# Reading the interface of a minibinder against a GmrSD N-terminal domain protein

Target, a bacterial GmrSD restriction endonucleases N-terminal domain-containing protein: MEESFPLDLKEELSESGEKIGIEAELEEDTIQPFDPQEISIQQRNVAMDVIIRRLRQGSIQLAPSFQRKEVWNSTRKCRLIESLMLKIPLPMFYVAADEEGNWEVVDGLQRLSTIRDFIIGNKDGVRLQLKNLEFLGSKYDGKTFAAIENDINEQKLVNDIYETEMRFTVINPRDS

Starting binder, 64 residues: LTPLQRGEALYILVKFYFKNMSEKEKKKYLKKIVKSKAGKEAAEFLKFDGTPEAKKFLEELEKQ

This is the structural model for those sequences.
């Protein structure tokens, strides 16, 4: 019995033959991001401070495509943060782990980007400013997390935020 | 995890990677997925979910 596709893909040698021969095999391996028979899946509760550490290190990777069609406006982002402040559980996050244990976000990109923007700041270092909150606006509209962190009267809220456990499904494309 | 939870996770993972695949590449992956345990679990999740998107994806799996 033979493997047909490696030889079949040699027809793609038109542009750079030597490269396509080897690159076709490598590209087939490269475009196979996981083996359906080797996949393993775990659920974890992950504390916010661990999530923030991973975001700072780059070990949770916010994919470049996050700016596509599902970009949230500021009101929606702020309402997510309000849910966090009210201790309302956020929906499950889905990530794919690589060989080094880094996580690529599969589902939940806007939610994690919003959390990053609020607690750390965006790529320009600008933190999300709260506005248009539904329940907490009288106290927190206009504030950033930096202002909240520096308010001695808000220490419990800051601790509660960092101690929040969030639900992750970690998909390992290789067997455990 | 239950089989339905694994099926959901696989469906979500496949959708994520399909965003950047050609139709030819998607068909190659679908053929591998259908033969796998994970693909069978994804199909069961899709039947359970029943949304129009899930039904469309299930039809693609069943064509393979």
């Amino acid at each position: 019995m033979e493997e047909s596709f490696p030889l079949d893909l040699k027809e793609e040698l038109s542009e750079s033959g030597e490269k396509i021969g080897i690159e076709a095999e490598l590209e087939e391996d490269t475009i196979q991001p996981f083996d359906p028979q080797e996949i393993s899946i775990q659920q974890r509760n992950v504390a916010m401070d661990v999530i923030i550490r991973r975001l700072r290190q780059g070990s949770i990777q916010l994919a470049p495509s996050f700016q596509r069609k599902e970009v949230w406006n500021s009101t929606r982002k702020c309402r997510l943060i309000e849910s966090l402040m009210l201790k309302i559980p956020l929906p499950m996050f889905y990530v794919a782990a690589d060989e080094e244990g880094n996580w690529e976000v599969v589902d939940g990109l806007q939610r994690l980007s919003t959390i990053r923007d609020f607690i750390i700041g965006n790529k320009d270092g600008v933190r999300l400013q709260l506005k248009n909150l539904e329940f907490l606006g009288s106290k927190y509209d206009g504030k950033t997390f930096a202002a909240i962190e520096n308010d001695i009267n808000e220490q419990k809220l800051v601790n509660d935020i960092y101690e929040t456990e969030m639900r992750f499904t970690v998909i390992n494309p290789r067997d455990s | 995890l239950t089989p339905l939870q694994r099926g959901e996770a696989l469906y979500i993972l496949v959708k994520f990677y399909f965003k950047n695949m050609s139709e030819k590449e998607k068909k190659k992956y679908l053929k591998k997925i259908v033969k796998s345990k994970a693909g069978k679990e994804a199909a069961e999740f899709l039947k359970f979910d029943g949304t129009p998107e899930a039904k469309k994806f299930l039809e693609e799996l069943e064509k393979q």

The site combined a surface of strands, including target I41, Y94, E104, V106 and I171, with a loop carrying target P33, F34 and P36. The binder's first helix lay across the strands and reached F34, while residues farther along its chain met the loop. All structures and binding outcomes here were computed, and none came from an experiment. Mutations always refer to the binder.

## 1. K28→E

Binder K28, in helix 2, had no lasting contact with the target. Reversing its charge weakened predicted binding and left the pose uncertain. Repulsion from the target's acidic stretch around E28 was a possible cause, though no contact established it.

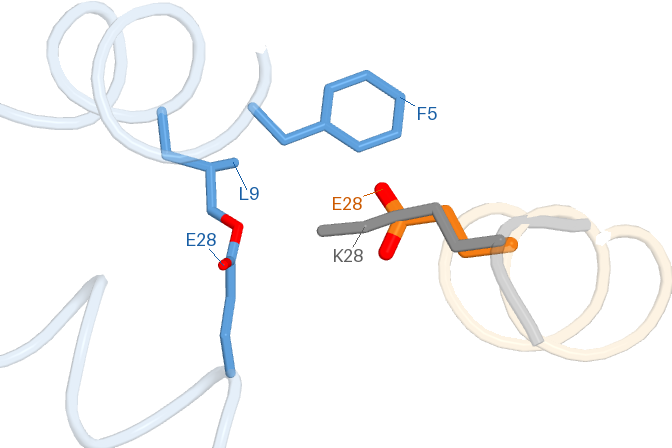
K28→E overlaid on the earlier pose, with the old side chain gray, the new one orange, and target F5, L9 and E28 blue. These views use one predicted model apiece and draw its polar contacts as dashes; the text counts only contacts that most of the models share.

## 2. A9→V/L13→I/Y29→R

In helix 1, binder A9 rested on target I41 and Y94, and L13 on target F34 and I171. Y29, in helix 2, covered target P33 and F34. The calculation strongly disfavored the combination and found no reliable pose. Branching close to the helix backbone or a charge beside the nonpolar loop could each have disturbed the fit.

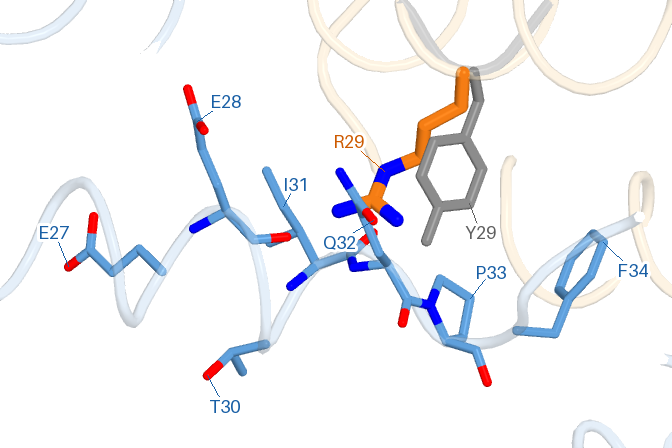
Y29→R overlaid on the earlier pose, with target Q32, P33 and F34.

## 3. L13→D

This mutation put an acid in place of the leucine lying against target F34 and I171. The modelled interaction got weaker, with no clear placement for the binder. Aspartate probably paid for burying its charge among hydrophobic side chains while filling less of the space.

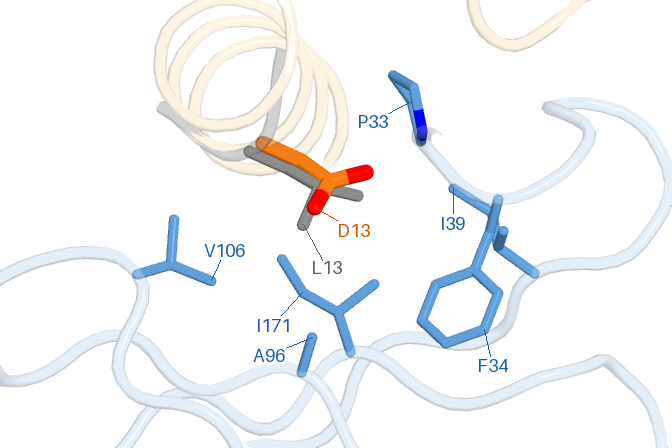
L13→D among target F34, I39, V106 and I171.

## 4. K19→G

Binder K19, late in helix 1, only grazed target R68. Glycine brought a predicted loss, and the pose became unreliable. With so little contact to lose, the likelier explanation was that glycine's flexibility loosened the end of the helix.

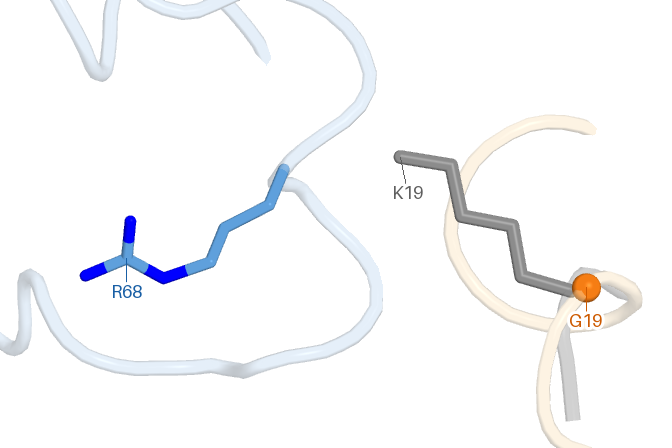
K19→G beside target R68.

## 5. E8→F/K28→W

Aromatic rings replaced binder E8, which brushed target Y94, and binder K28, which had no regular partner. Predicted binding was weaker. No dependable pose emerged, so contacts could not explain the loss or assign it to either ring.

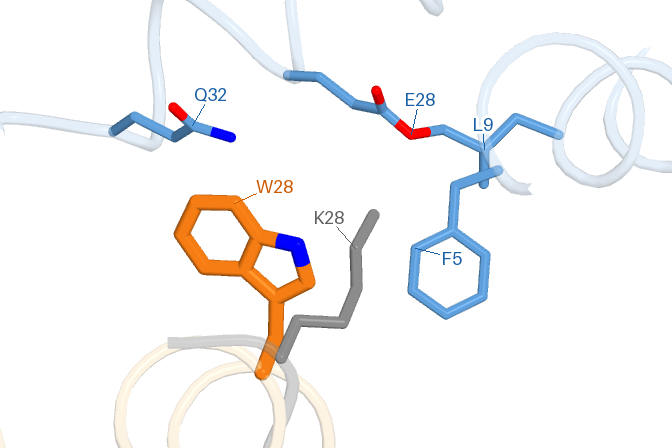
K28→W overlaid on the earlier pose, with target F5, L9, E28 and Q32.

## 6. A9→S/M21→Q

Binder A9 sat against target I41 and Y94, while M21, in the loop after helix 1, touched target P33. The pair was disfavored by the calculation, and its placement was uncertain. Both mutations made a nonpolar contact more polar, which may have made those surfaces costlier to bury.

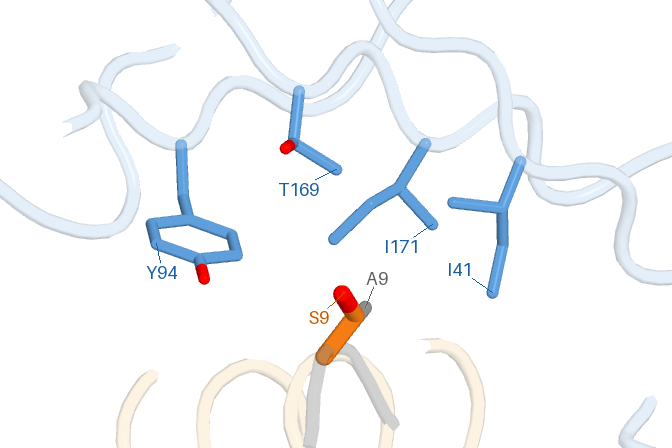
A9→S overlaid on the earlier pose, with target I41, Y94, T169 and I171.

## 7. F16→Y

Binder F16, in helix 1, lay against target E104 and V106. Adding a hydroxyl to its ring made predicted binding much stronger, and this variant replaced the start as the best design so far.

Y16 kept that packing and formed hydrogen bonds to target Q67 and E104. Elsewhere, binder L1, L10 and S36 picked up target Q42, I39 and Q37, respectively, while binder A9 lost target Y94. Tyrosine seemed to suit a boundary where the ring could cover valine and the hydroxyl could reach polar neighbors.

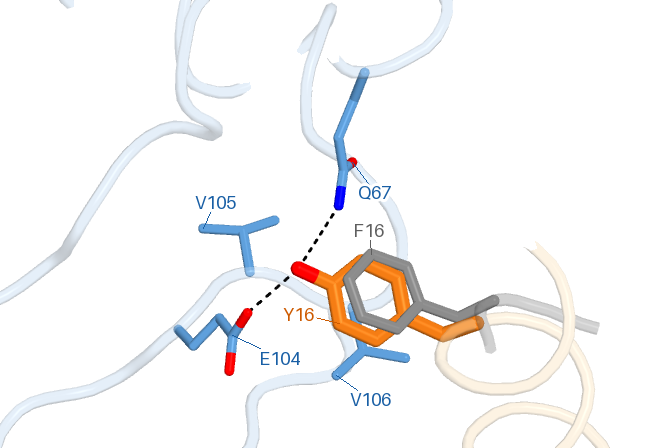
F16→Y with target Q67, E104, V105 and V106.

## 8. L10→I/Y29→L

Binder L10 touched target F34 and I39, and binder Y29 lay along target Q32, P33 and F34. The result was a predicted gain, and both mutations were carried forward.

The pose shifted, with I10 now against target I41 and L29 on target P33 and F34. Binder A9 regained target Y94, and binder K28 and I33 reached target T30 and F34, respectively. Binder Y17 lost a hydrogen bond to target E104, and binder S36 left target Q37. The new shapes may have seated the helices better, but neither mutation was tested alone.

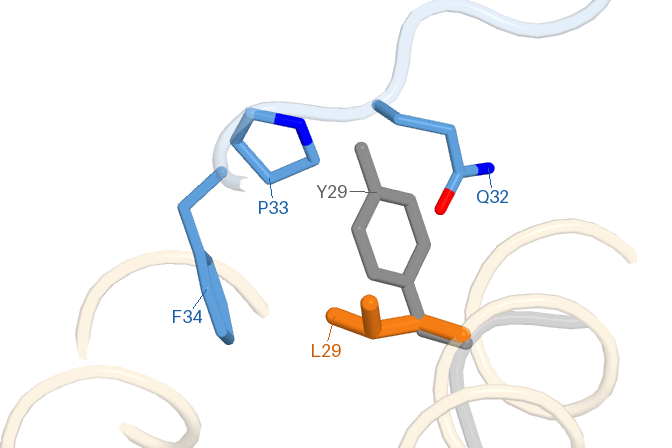
Y29→L with target Q32, P33 and F34, the old binder overlaid on the new pose.

## 9. L1→H/I33→L

The binder's N-terminal L1 spanned target I41, Q42 and Q43, and I33 in helix 2 met target F34 and P36. Changing both weakened the modelled interaction. H1 touched target Q43 and hydrogen-bonded to its backbone but gave up the rest of the strand, while L33 kept only target P36. The new bond apparently did not repay the lost packing.

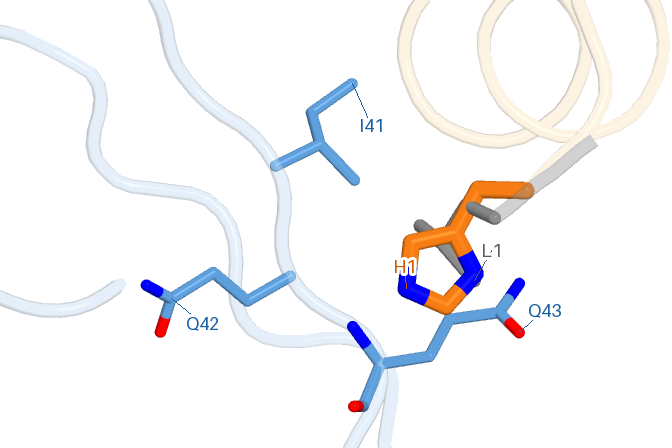
L1→H beside target I41, Q42 and Q43.

## 10. I12→N/L13→I/M21→L

Binder I12 leaned on target Y94, L13 on target F34, V106 and I171, and M21 on target P33. A large predicted loss followed.

In a shifted pose, N12 still met target Y94, I13 exchanged target F34 for P173, and L21 had no steady partner. Binder L1, K28 and I33 also lost target Q42, T30 and P36, respectively. A looser hold on the target loop and a polar group against the target's Y94 ring were both plausible contributors.

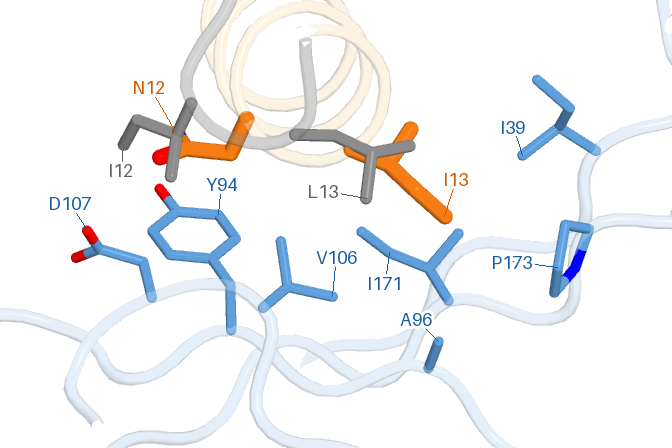
L13→I and I12→N with target Y94, V106, I171 and P173.

## 11. E8→L/K28→D

Binder E8 made only glancing contact with target Y94, while K28 by now rested on target T30. Predicted binding was much weaker, and the binder had no well-defined pose. As in variant 1, an acid at position 28 may have been unwelcome near the target's acidic stretch, although E8→L could also have contributed.

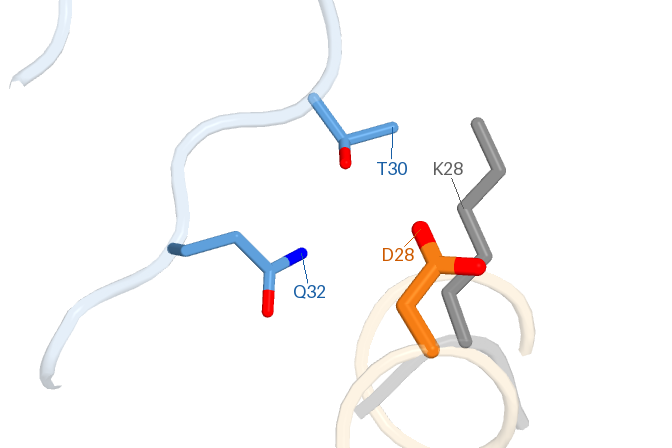
K28→D overlaid on the earlier pose, with target T30 and Q32.

## 12. K19→E/E25→Q

Neither binder K19 nor E25, in helix 2, had a persistent target contact at this stage. The calculation favored the double mutation, making it the best design so far.

E19 grazed target Q67, Q25 grazed target I31, and binder K32 gained a hydrogen bond to target Q32. These modest changes only partly explained the gain. They did suggest that glycine's problem in variant 4 was something other than the loss of a positive charge.

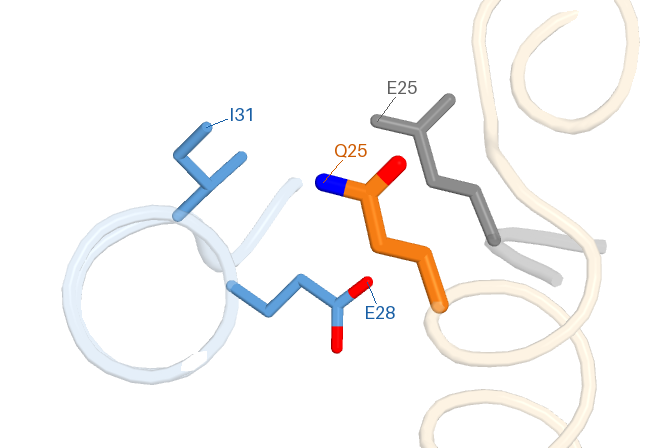
E25→Q near target E28 and I31.

## 13. I33→E/A38→R

Binder I33 covered target F34 and P36, and A38 in helix 3 met the same proline. The modelled interaction got much weaker, leaving no trustworthy pose. Charged side chains were probably a poor match for this nonpolar part of the loop, and arginine may also have been too bulky.

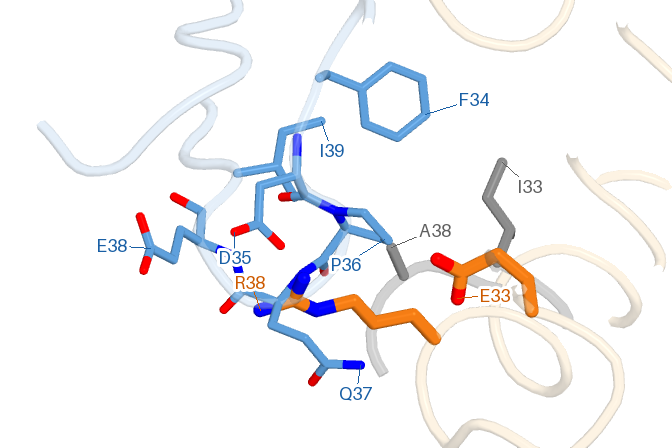
A38→R and I33→E overlaid on the earlier pose, with target F34, D35, P36 and Q37.

## 14. L1→F/E8→R/K28→N

Binder L1 lay along target I41, Q42 and Q43. Binder E8 skimmed target Y94, and K28 now only brushed target E28 and D29. This combination was strongly disfavored by the calculation.

F1 lost target Q42, while R8 and N28 stayed marginal. Binder L29 let go of target P33, and binder K32 lost both target P36 and its hydrogen bond to target Q32. Poorer contact with the loop may have mattered, but it could not be traced to one mutation.

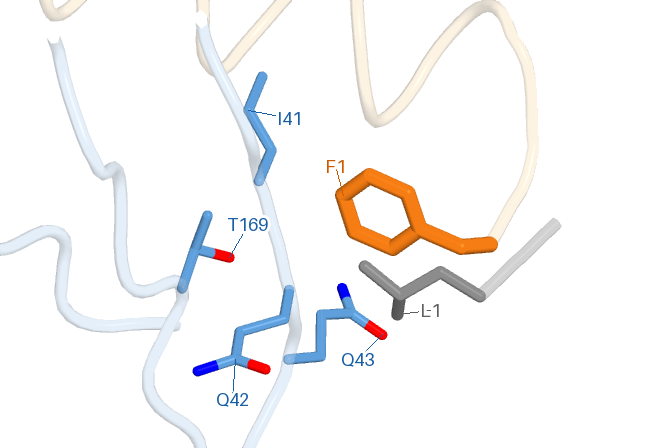
L1→F with target I41, Q42, Q43 and T169.

## 15. E8→R/L13→K

Binder E8 sat at the fringe of target Y94, whereas L13 was tucked among target F34, V106 and I171. The predicted loss was large, and the pose was unresolved. Together with L13→D, this suggested that the hydrophobic patch disliked either charge, though the effect of R8 was not separated.

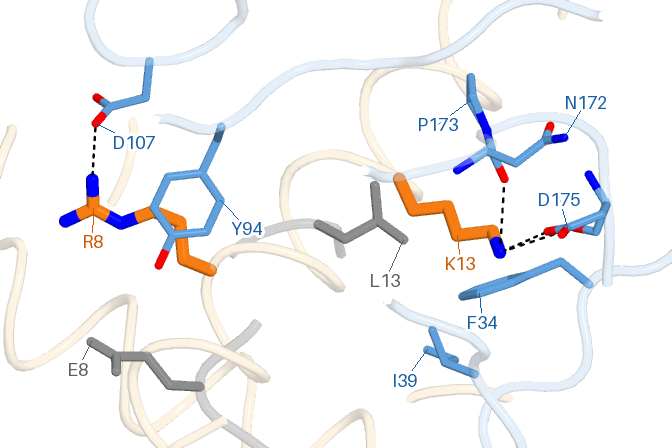
L13→K and E8→R with target F34, I39, Y94, D107 and P173.

## 16. Q5→N/I12→F

In helix 1, binder Q5 lightly touched target Q43, and I12 rested on target Y94. Predicted binding became much weaker. Both new residues kept those partners, and binder E8 gained a hydrogen bond to target Y94, but binder I33 lost target P36. The larger ring may have altered how the binder sat, although the contacts did not explain a loss this large.

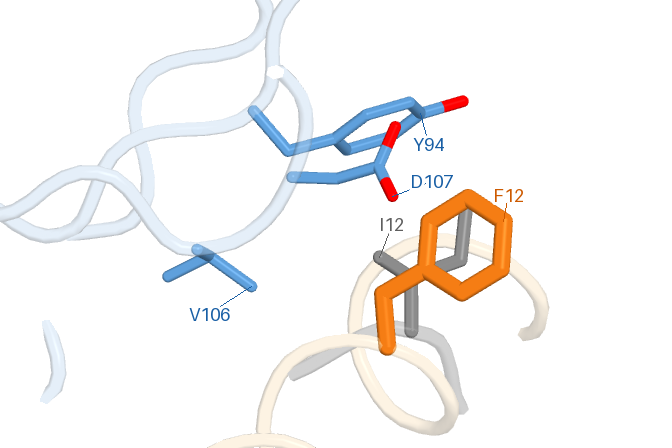
I12→F with target Y94, V106 and D107.

## 17. I12→W

Here the isoleucine against target Y94 was replaced on its own. The calculation disfavored tryptophan, even though W12 reached target D107 as well as Y94, and binder E8 both packed against and hydrogen-bonded to target Y94. A compact aliphatic side chain probably fitted here better than a broad ring.

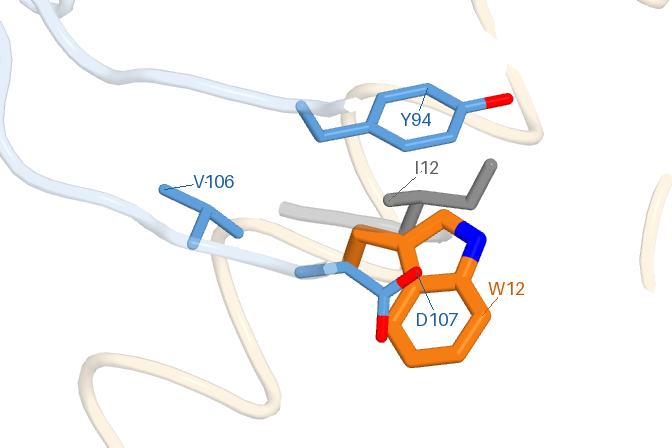
I12→W with target Y94, V106 and D107.

## 18. Q5→I/L13→M/I33→L

Binder Q5 grazed target Q43, L13 met target F34, V106 and I171, and I33 touched target F34 and P36. The modelled interaction got stronger, and all three mutations were kept.

M13 retained target F34 and I171 and exchanged V106 for I39 and P173. I5 stayed peripheral, and L33 held only target P36. Binder Y17 regained its hydrogen bond to target E104, binder F18 met target F34, and binder E19 formed a salt bridge with target K69. In return, binder L29 and A38 left target P33 and P36, respectively, and binder K32 lost its bond to target Q32.

Flexible methionine may have followed the hydrophobic surface better than leucine. Its share of the gain was not isolated, however, and I33→L had also appeared in a disfavored variant.

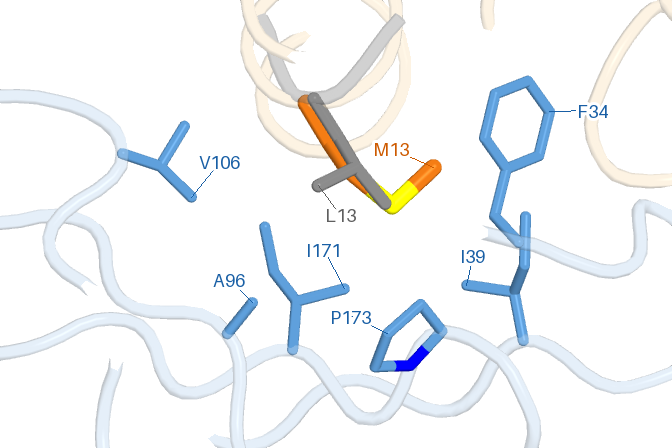
L13→M among target F34, I39, V106, I171 and P173.

## The resulting design and what the target favored

Variant 18 was the best overall, with a well-defined modelled interface and much stronger predicted binding than the start. It carried Q5→I/L10→I/L13→M/F16→Y/K19→E/E25→Q/Y29→L/I33→L.

Final sequence: LTPLIRGEAIYIMVKYYFENMSEKQKKKLLKKLVKSKAGKEAAEFLKFDGTPEAKKFLEELEKQ

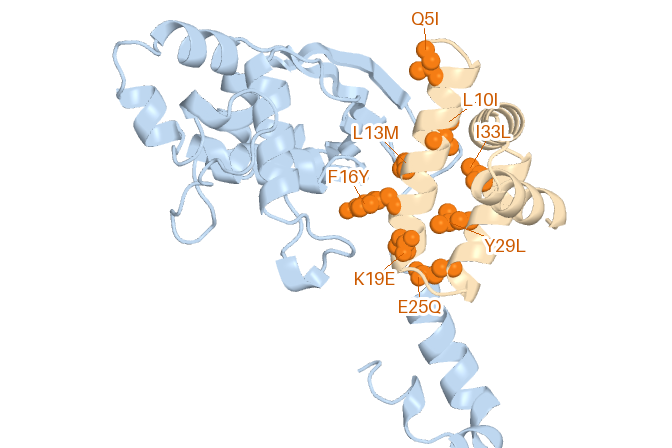
The whole final complex, with the target pale blue, the binder pale orange and side chains that differ from the start as orange spheres.

The predictions favored a closely fitted nonpolar face against the target's strands. Binder L1, A9 and I10, along with R6, covered target I41, a compact I12 met target Y94, and M13 spanned target F34, I39, I171 and P173. At the polar edge, binder Y16 and Y17 hydrogen-bonded to target E104, and binder E19 paired with target K69. Tyrosine at 16 was the only predicted gain isolated to a single mutation.

Against the target loop, the favored side chains were again mostly hydrophobic. Binder V14, Y17, F18 and L29 surrounded target F34, binder M21 covered target P33, and binder K32, L33 and S36 met target P36.

The predictions argued against charge at binder position 13, large rings at 12, glycine at 19 and acids at 28. More tentatively, since these came only in combinations, they disfavored polar replacements at 9, 12 and 21, charges at 29, 33 and 38, and replacing L1 or E8. An added hydrogen bond was no guarantee of a predicted gain, and the clearest benefit came where the residue also kept its existing packing.